Single and paired changes in a nanobody against a bacterial zinc finger protein

The target is a bacterial DNA topoisomerase type IA zinc finger domain-containing protein.

Target sequence: MRKTEFCNHYQAMSDHDECKIGVPYEKFIGLSYDQRPCFLRGCGPAPGGCEHQIFPTPDEIAIREAEMNKRYERMGKARKSIEFHLGGPWKRGTPGASGSIPCPNCDGTLRFSRAGYNGHIHAGCTTPNCCAWME

Starting nanobody (numbered sequentially, as is the target): EVQLVESGGGLVQTGGSLRLSCTASGSISGINSIGWYRQVPGTQYELVAGITRGGRILYEDSVKGRFTISRDNAKNTLYLQMNSLKPEDTGMYYCAGYDAAQGTFSWGQGTQVTVSS

In silico complex, binder last:
């Protein structure tokens, strides 16, 4: 099931999911995600339990997918820049490092760390909504 | 901490050449990576060419074969030889370096390169 195929009223929050127009989540307690009217039907006909259900049109899906691909591209550019400035891809024995470099996606600053023991990168740009990730 | 001063920019015709220089106030060999960034106003800083302490070199695809980065550690100087210049190479060019010990990135003041058609 594609993550971009959910009801236009659906909103994920950091600690819960909610409906933008206020349909209470408790109305759907006991349903699997595939059975909830807020998500595109994945395993068969979804229950028709919400009169306000609206799924994205093909054009809206394309817009969501383009936005996701742009975020992936921004992360890839940022990761490549960090690796260059740290001397190349991580390999066993490379010391951990942290710091700041120019963001390749905007005029902001890319803050990062790369763990010495496994090479995982945590990074974020100072410009809101530009790029950020944890590995 | 490290101060970087660029020179060598200017106005040149398409097909011409320029050599940029960047002199560091501290040891350039102590910087994990150093290079040349360029910016057209309103856009991001683009790493045009860079060189690491270990000698790994990176060029932006559009300048490969035309630009050559080099350094002279004894003079604490980084160079960018720019040949076969095109109007799209126009921009402000900055010398910049990353110091892993401090976790900081140092910028020069920039030198303008303008390539006329």
């Amino acid at each position: 099931m594609r993550k971009t195929e959910f009801c236009n009223h659906y909103q994920a929050m950091s600690d819960h999911d909610e409906c933008k127009i206020g349909v209470p989540y408790e109305k759907f307690i006991g349903l699997s995600y595939d059975q909830r009217p807020c998500f595109l039907r994945g395993c068969g006909p979804a229950p028709g339990g919400c009169e306000h259900q609206i799924f994205p049109t093909p054009d809206e899906i394309a817009i969501r997918e383009a936005e996701m691909n742009k975020r992936y591209e921004r992360m890839g550019k940022a990761r490549k820049s960090i690796e260059f400035h740290l001397g190349g891809p991580w390999k066993r024995g490379t010391p951990g490092a942290s710091g700041s470099i120019p963001c390749p996606n905007c005029d902001g600053t890319l803050r990062f760390s790369r763990a010495g023991y496994n090479g995982h990168i945590h990074a974020g740009c100072t410009t809101p909504n530009c790029c950020a990730w944890m590995e | 901490e490290v101060q970087l001063v660029e020179s060598g920019g200017g106005l040149v015709q398409t097909g011409g050449s320029l050599r940029l220089s960047c002199t560091a106030s501290g040891s350039i060999s102590g910087i994990n990576s150093i290079g040349w960034y360029r910016q057209v106003p309103g856009t991001q800083y683009e790493l045009v060419a860079g060189i690491t302490r270990g000698g790994r070199i990176l060029y932006e695809d559009s300048v490969k074969g035309r630009f050559t980065i080099s350094r002279d550690n004894a003079k604490n100087t980084l160079y960018l030889q720019m040949n076969s210049l095109k109007p799209e190479d126009t921009g402000m060019y900055y010398c910049a370096g990353y110091d892993a010990a401090q976790g900081t990135f140092s910028w020069g003041q920039g030198t303008q390169v303008t390539v006329s058609s």

All structures and shifts in binding described here are computed by a model, not measured.

1. Changing the binder's serine 33 to phenylalanine in CDR1 is predicted to diminish binding sharply. Ser33 lies against target His85 and hydrogen-bonds to it, whereas the mutant cannot be placed reliably on the target. Phenylalanine cannot form that bond, and its ring may be hard to accommodate in this design. The starting design remains the running best.

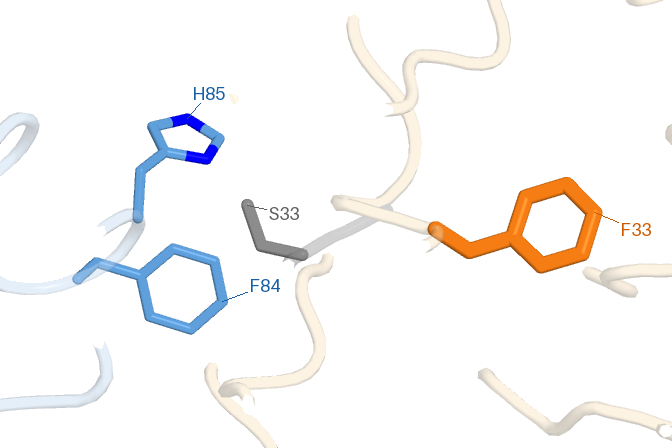
Serine 33 to phenylalanine, overlaid on the earlier pose near target Phe84 and His85, with the old side chain gray, the new one orange and target residues blue. Dashes in these pictures mark polar contacts in a single prediction; the text counts only contacts that most of the models share.

2. Isoleucine 57 to valine in CDR2, with tyrosine 98 to lysine in CDR3, gives a predicted loss. Binder Ile57 only grazes target Phe84, but Tyr98 rests on target His85, Leu86, Ile101 and Phe112 and hydrogen-bonds to the backbone of target Ser98. The mutant has no dependable pose and is dropped. A charged lysine probably suits this largely nonpolar patch poorly, although the two changes are not separated.

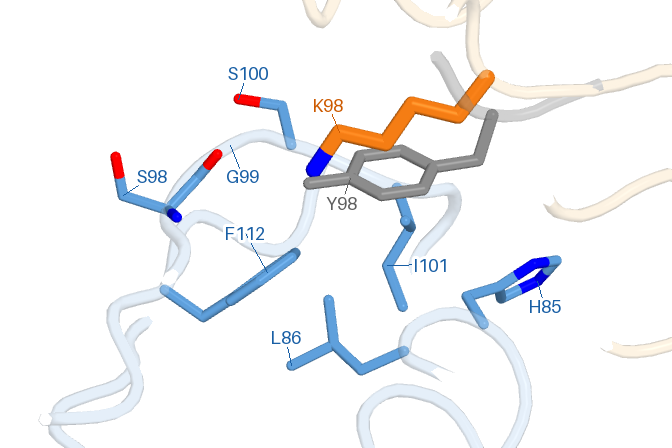
Tyrosine 98 to lysine, overlaid on the earlier pose among target His85, Leu86, Ser98, Ile101 and Phe112.

3. The mutant combining asparagine 32 to tryptophan in CDR1 and threonine 104 to histidine in CDR3 ranks lower than the running best. Binder Asn32 brushes target His85, and Thr104 has no persistent contact with the target. The model finds no convincing arrangement for the mutant, and these sparse contacts do not explain why. Neither change is kept.

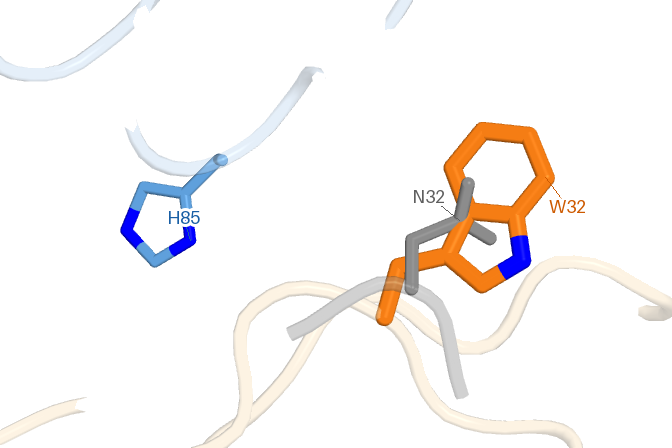
Asparagine 32 to tryptophan, overlaid on the earlier pose beside target His85.

4. Threonine 52 to asparagine and arginine 53 to serine, both in CDR2, are together expected to enhance affinity greatly. Binder Thr52 simply rests against target Phe84; Asn52 keeps that contact, hydrogen-bonds to the Phe84 backbone and reaches target Gly87. Binder Ser53 lightly meets Gly87, whereas Arg53 has no stable partner. Elsewhere, binder Gln44 gains a bond to the backbone of target Cys106, while binder Tyr37, Leu47 and Tyr98 lose interactions with target Pro102, Phe84 and Ser98, respectively. An amide plausibly suits the exposed backbone near the end of the target helix, but neither change can be credited alone. This mutant becomes the running best.

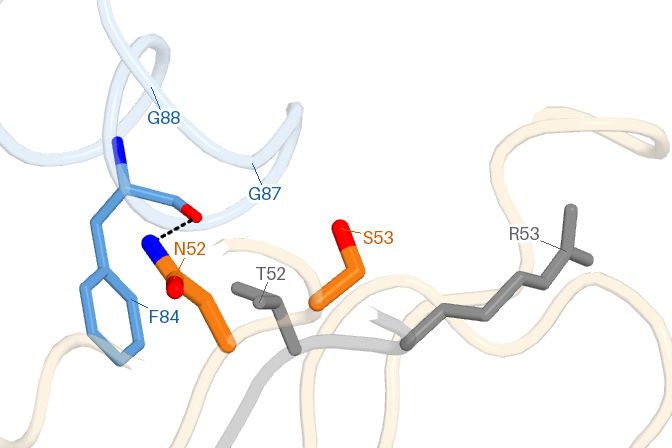
Threonine 52 to asparagine and arginine 53 to serine, with target Phe84, Gly87 and Gly88.

5. With phenylalanine 105 to tyrosine in CDR3, the nanobody is much less likely to bind, by the model. Binder Phe105 sits against target His85 and Pro102, and no trustworthy pose emerges with tyrosine. The added hydroxyl may crowd the site or be buried without a partner. Phe105 is retained.

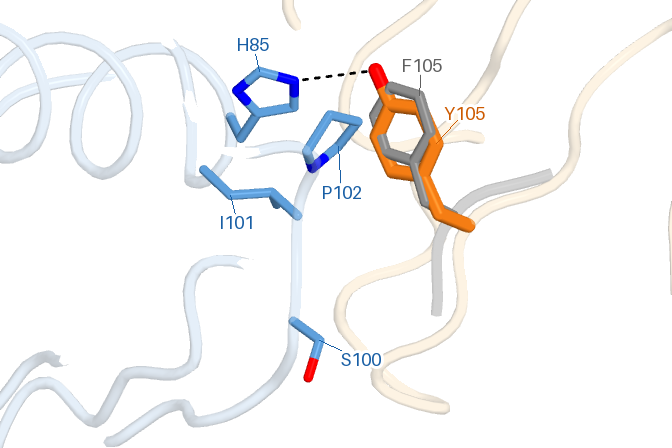
Phenylalanine 105 to tyrosine, with target His85, Ser100, Ile101 and Pro102.

6. Isoleucine 51 to leucine in CDR2 leaves predicted binding about the same. Both isomers only skim target Phe84, consistent with a minor role at the interface. Binder Tyr98 regains its bond to the backbone of target Ser98 without evident benefit, and the change is not carried forward.

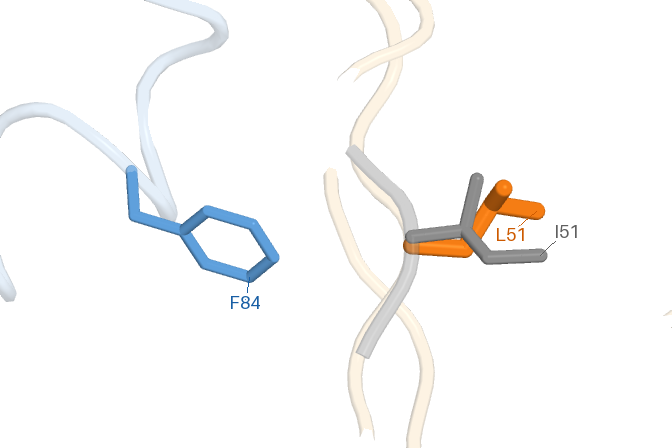
Isoleucine 51 to leucine, beside target Phe84.

7. Tyrosine 98 to alanine in CDR3 brings a large predicted loss. In the running best, the ring lies against target His85 and Ile101; without it, the model cannot settle on a complex. A methyl group probably leaves this patch unfilled, which, like the lysine mutant, suggests a need for a broad nonpolar surface. The change is discarded.

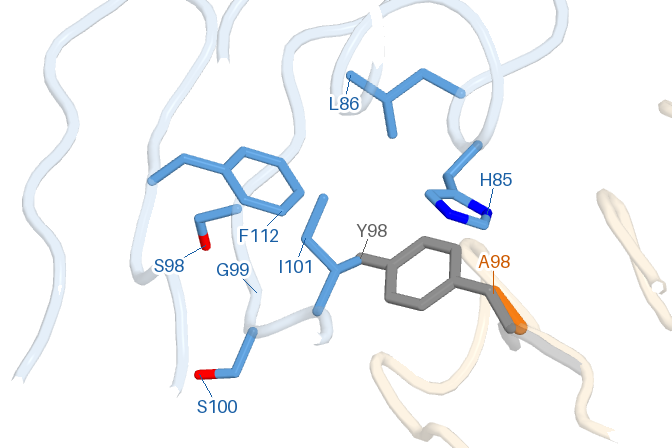
Tyrosine 98 to alanine, overlaid on the earlier pose among target His85, Leu86, Ile101 and Phe112.

8. Asparagine 52 to tyrosine and leucine 58 to isoleucine, both in CDR2, are expected to reduce affinity substantially. Both original residues contact target Phe84, and binder Asn52 also bonds to its backbone and meets target Gly87. The mutant's placement is uncertain. Tyrosine may be too long to reproduce the bond, and isoleucine's branching may disturb the packing, but their effects cannot be told apart. The running best stands.

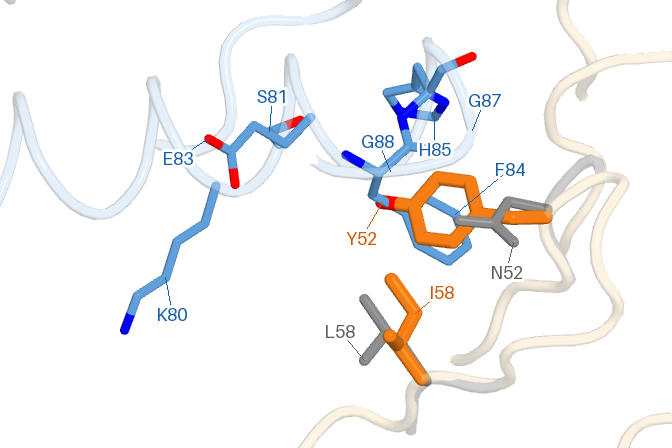
Asparagine 52 to tyrosine and leucine 58 to isoleucine, overlaid on the earlier pose near target Phe84, His85 and Gly87.

9. The mutant carrying phenylalanine 105 to proline in CDR3 ranks far lower. It lacks the ring that covers target His85 and Pro102 and yields no reliable complex. Proline also constrains the backbone and may distort the loop. Taken with the tyrosine mutant, this suggests that the site favors a purely nonpolar aromatic ring, and binder Phe105 stays.

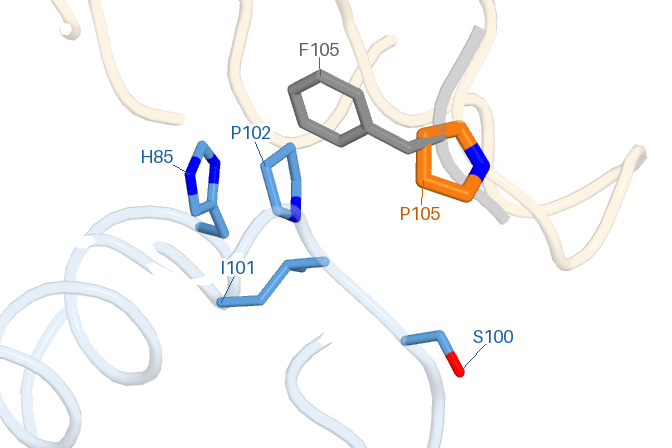
Phenylalanine 105 to proline, overlaid on the earlier pose near target His85, Ile101 and Pro102.

10. Glycine 50 to aspartate in CDR2 is predicted to diminish binding severely. Binder Gly50 makes only glancing contact with target Phe84, and the mutant has no well-defined pose. There may be little room for a side chain here, particularly a charged one beside an aromatic ring. Glycine is kept.

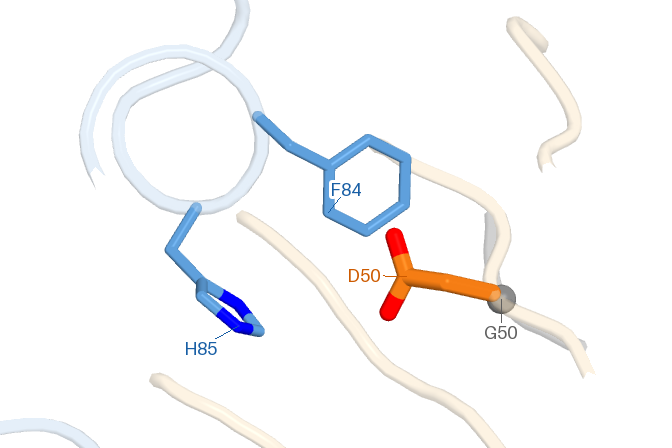
Glycine 50 to aspartate, overlaid on the earlier pose near target Phe84 and His85.

11. Arginine 56 to asparagine in CDR2 makes no appreciable difference to predicted affinity. Binder Arg56 grazes target Phe84, and Asn56 adds only a faint contact with target Gly87. The positive charge appears dispensable at this peripheral position. The running best is unchanged.

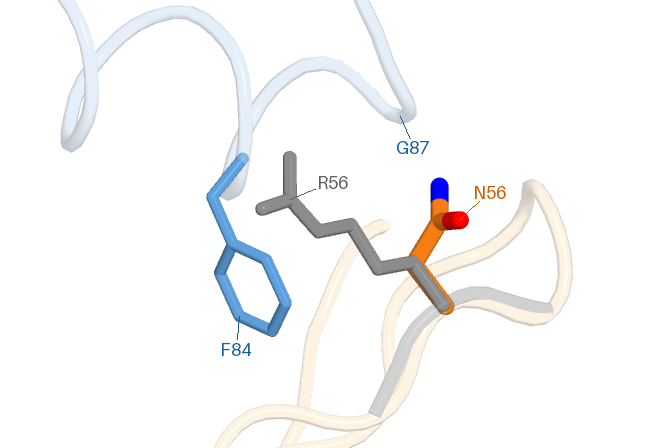
Arginine 56 to asparagine, with target Phe84 and Gly87.

12. Glycine 50 to glutamine in CDR2 produces a steep predicted loss. Glycine's slight contact with target Phe84 again gives way to an unresolved complex, and the change is rejected. Because a neutral side chain fares as poorly as aspartate, limited space or a need for glycine's backbone flexibility is a likelier cause than charge alone.

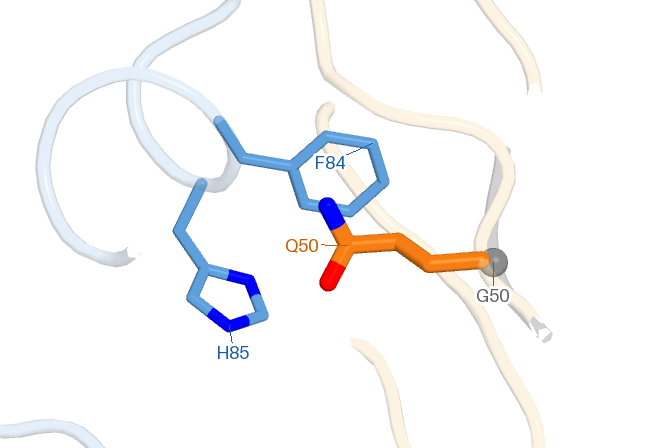
Glycine 50 to glutamine, overlaid on the earlier pose near target Phe84 and His85.

13. Serine 33 to phenylalanine in CDR1, now made alongside binder Asn52 and Ser53, gives a predicted gain. Phe33 gives up serine's hydrogen bond to target His85 but still lies against target Phe84 and His85, whose rings offer plausible aromatic partners. Binder Asn32 now contacts target Leu86 and bonds to its backbone, and binder Tyr37 returns to target Pro102. In exchange, binder Tyr98 leaves target Ile101, binder Phe105 leaves target His85, and binder Gly103 loses its backbone bond with target Ser100. The same change ranks far lower in mutant 1, which differs only at positions 52 and 53, so the altered CDR2 may seat the nanobody in a way that admits the ring. This mutant becomes the running best.

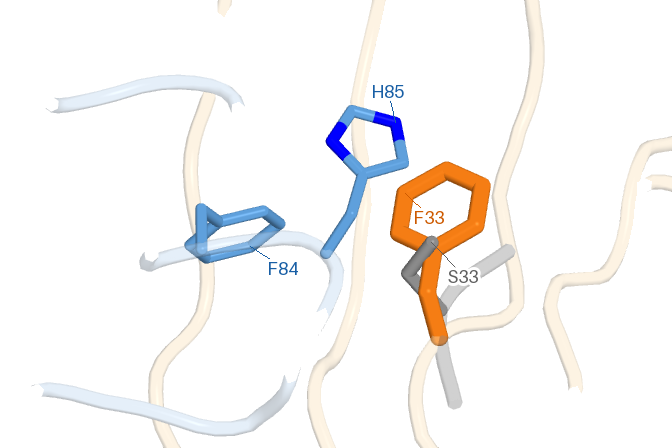
Serine 33 to phenylalanine, with target Phe84 and His85.

14. With arginine 56 to lysine in CDR2, the mutant ranks about level with the running best. Either side chain just reaches target Phe84. As with asparagine, the position seems tolerant because it contributes little to the interface. Binder Arg56 is retained.

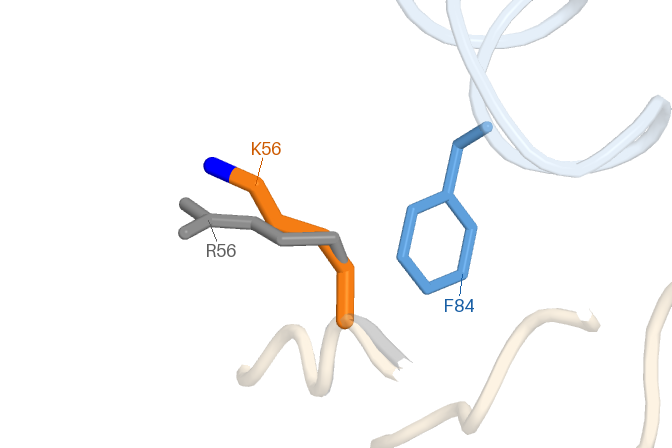
Arginine 56 to lysine, beside target Phe84.

15. Tyrosine 98 to phenylalanine in CDR3 is predicted to boost binding. Binder Tyr98 contacts target His85 and Phe112 and bonds to the backbone of target Ser98. Phe98 loses the bond, keeps both ring contacts and adds target Gly99 and Ile101. Removing the hydroxyl probably lets the ring settle more fully into the nonpolar patch, consistent with the predicted losses when lysine or alanine replaces it. The change is kept.

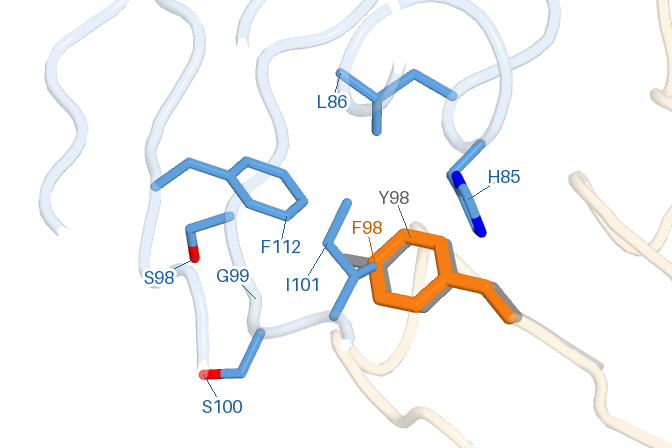
Tyrosine 98 to phenylalanine, among target His85, Ser98, Gly99, Ile101 and Phe112.

Mutant 15 is the best design overall and ranks far higher than the start, with a confidently predicted interface. It carries serine 33 to phenylalanine, threonine 52 to asparagine, arginine 53 to serine and tyrosine 98 to phenylalanine.

Final sequence: EVQLVESGGGLVQTGGSLRLSCTASGSISGINFIGWYRQVPGTQYELVAGINSGGRILYEDSVKGRFTISRDNAKNTLYLQMNSLKPEDTGMYYCAGFDAAQGTFSWGQGTQVTVSS

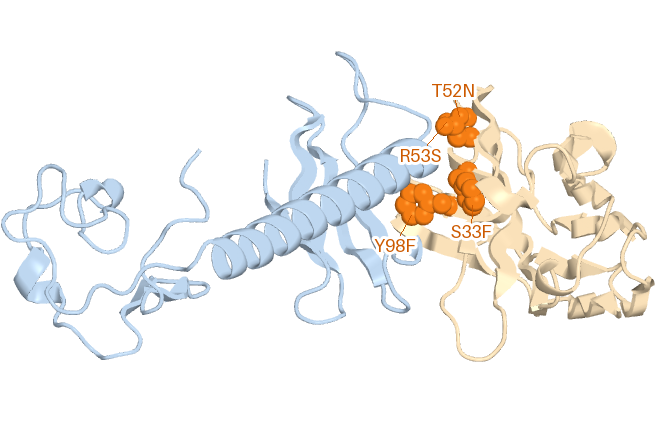
The final complex, with the target pale blue, the binder pale orange and side chains that differ from the start as orange spheres.

The predictions favor a binder that covers both the target helix at Phe84 to Leu86 and the strand at Gly99 to Pro102 with aromatic side chains. Phenylalanine is preferred at binder positions 98 and 105, and at 33 once Asn52 and Ser53 are present. Binder Leu58 adds nonpolar contact with target Phe84, while framework Tyr37 and Trp107 cover target Pro102, with Tyr37 also bonding to target His85. Around this core, binder Asn32, Gln44, Asn52 and Gly54 hydrogen-bond to the target backbone at Leu86, Pro104, Phe84 and Gly87, respectively, suggesting that amide side chains suit the rim.

Binder positions 51 and 56 tolerate the changes tried without predicted benefit. The model disfavors replacing binder Gly50 with aspartate or glutamine, removing the ring at 98, and placing tyrosine or proline at 105. Large aromatics at 32 and 52 may also be best avoided, although that evidence comes only from paired changes.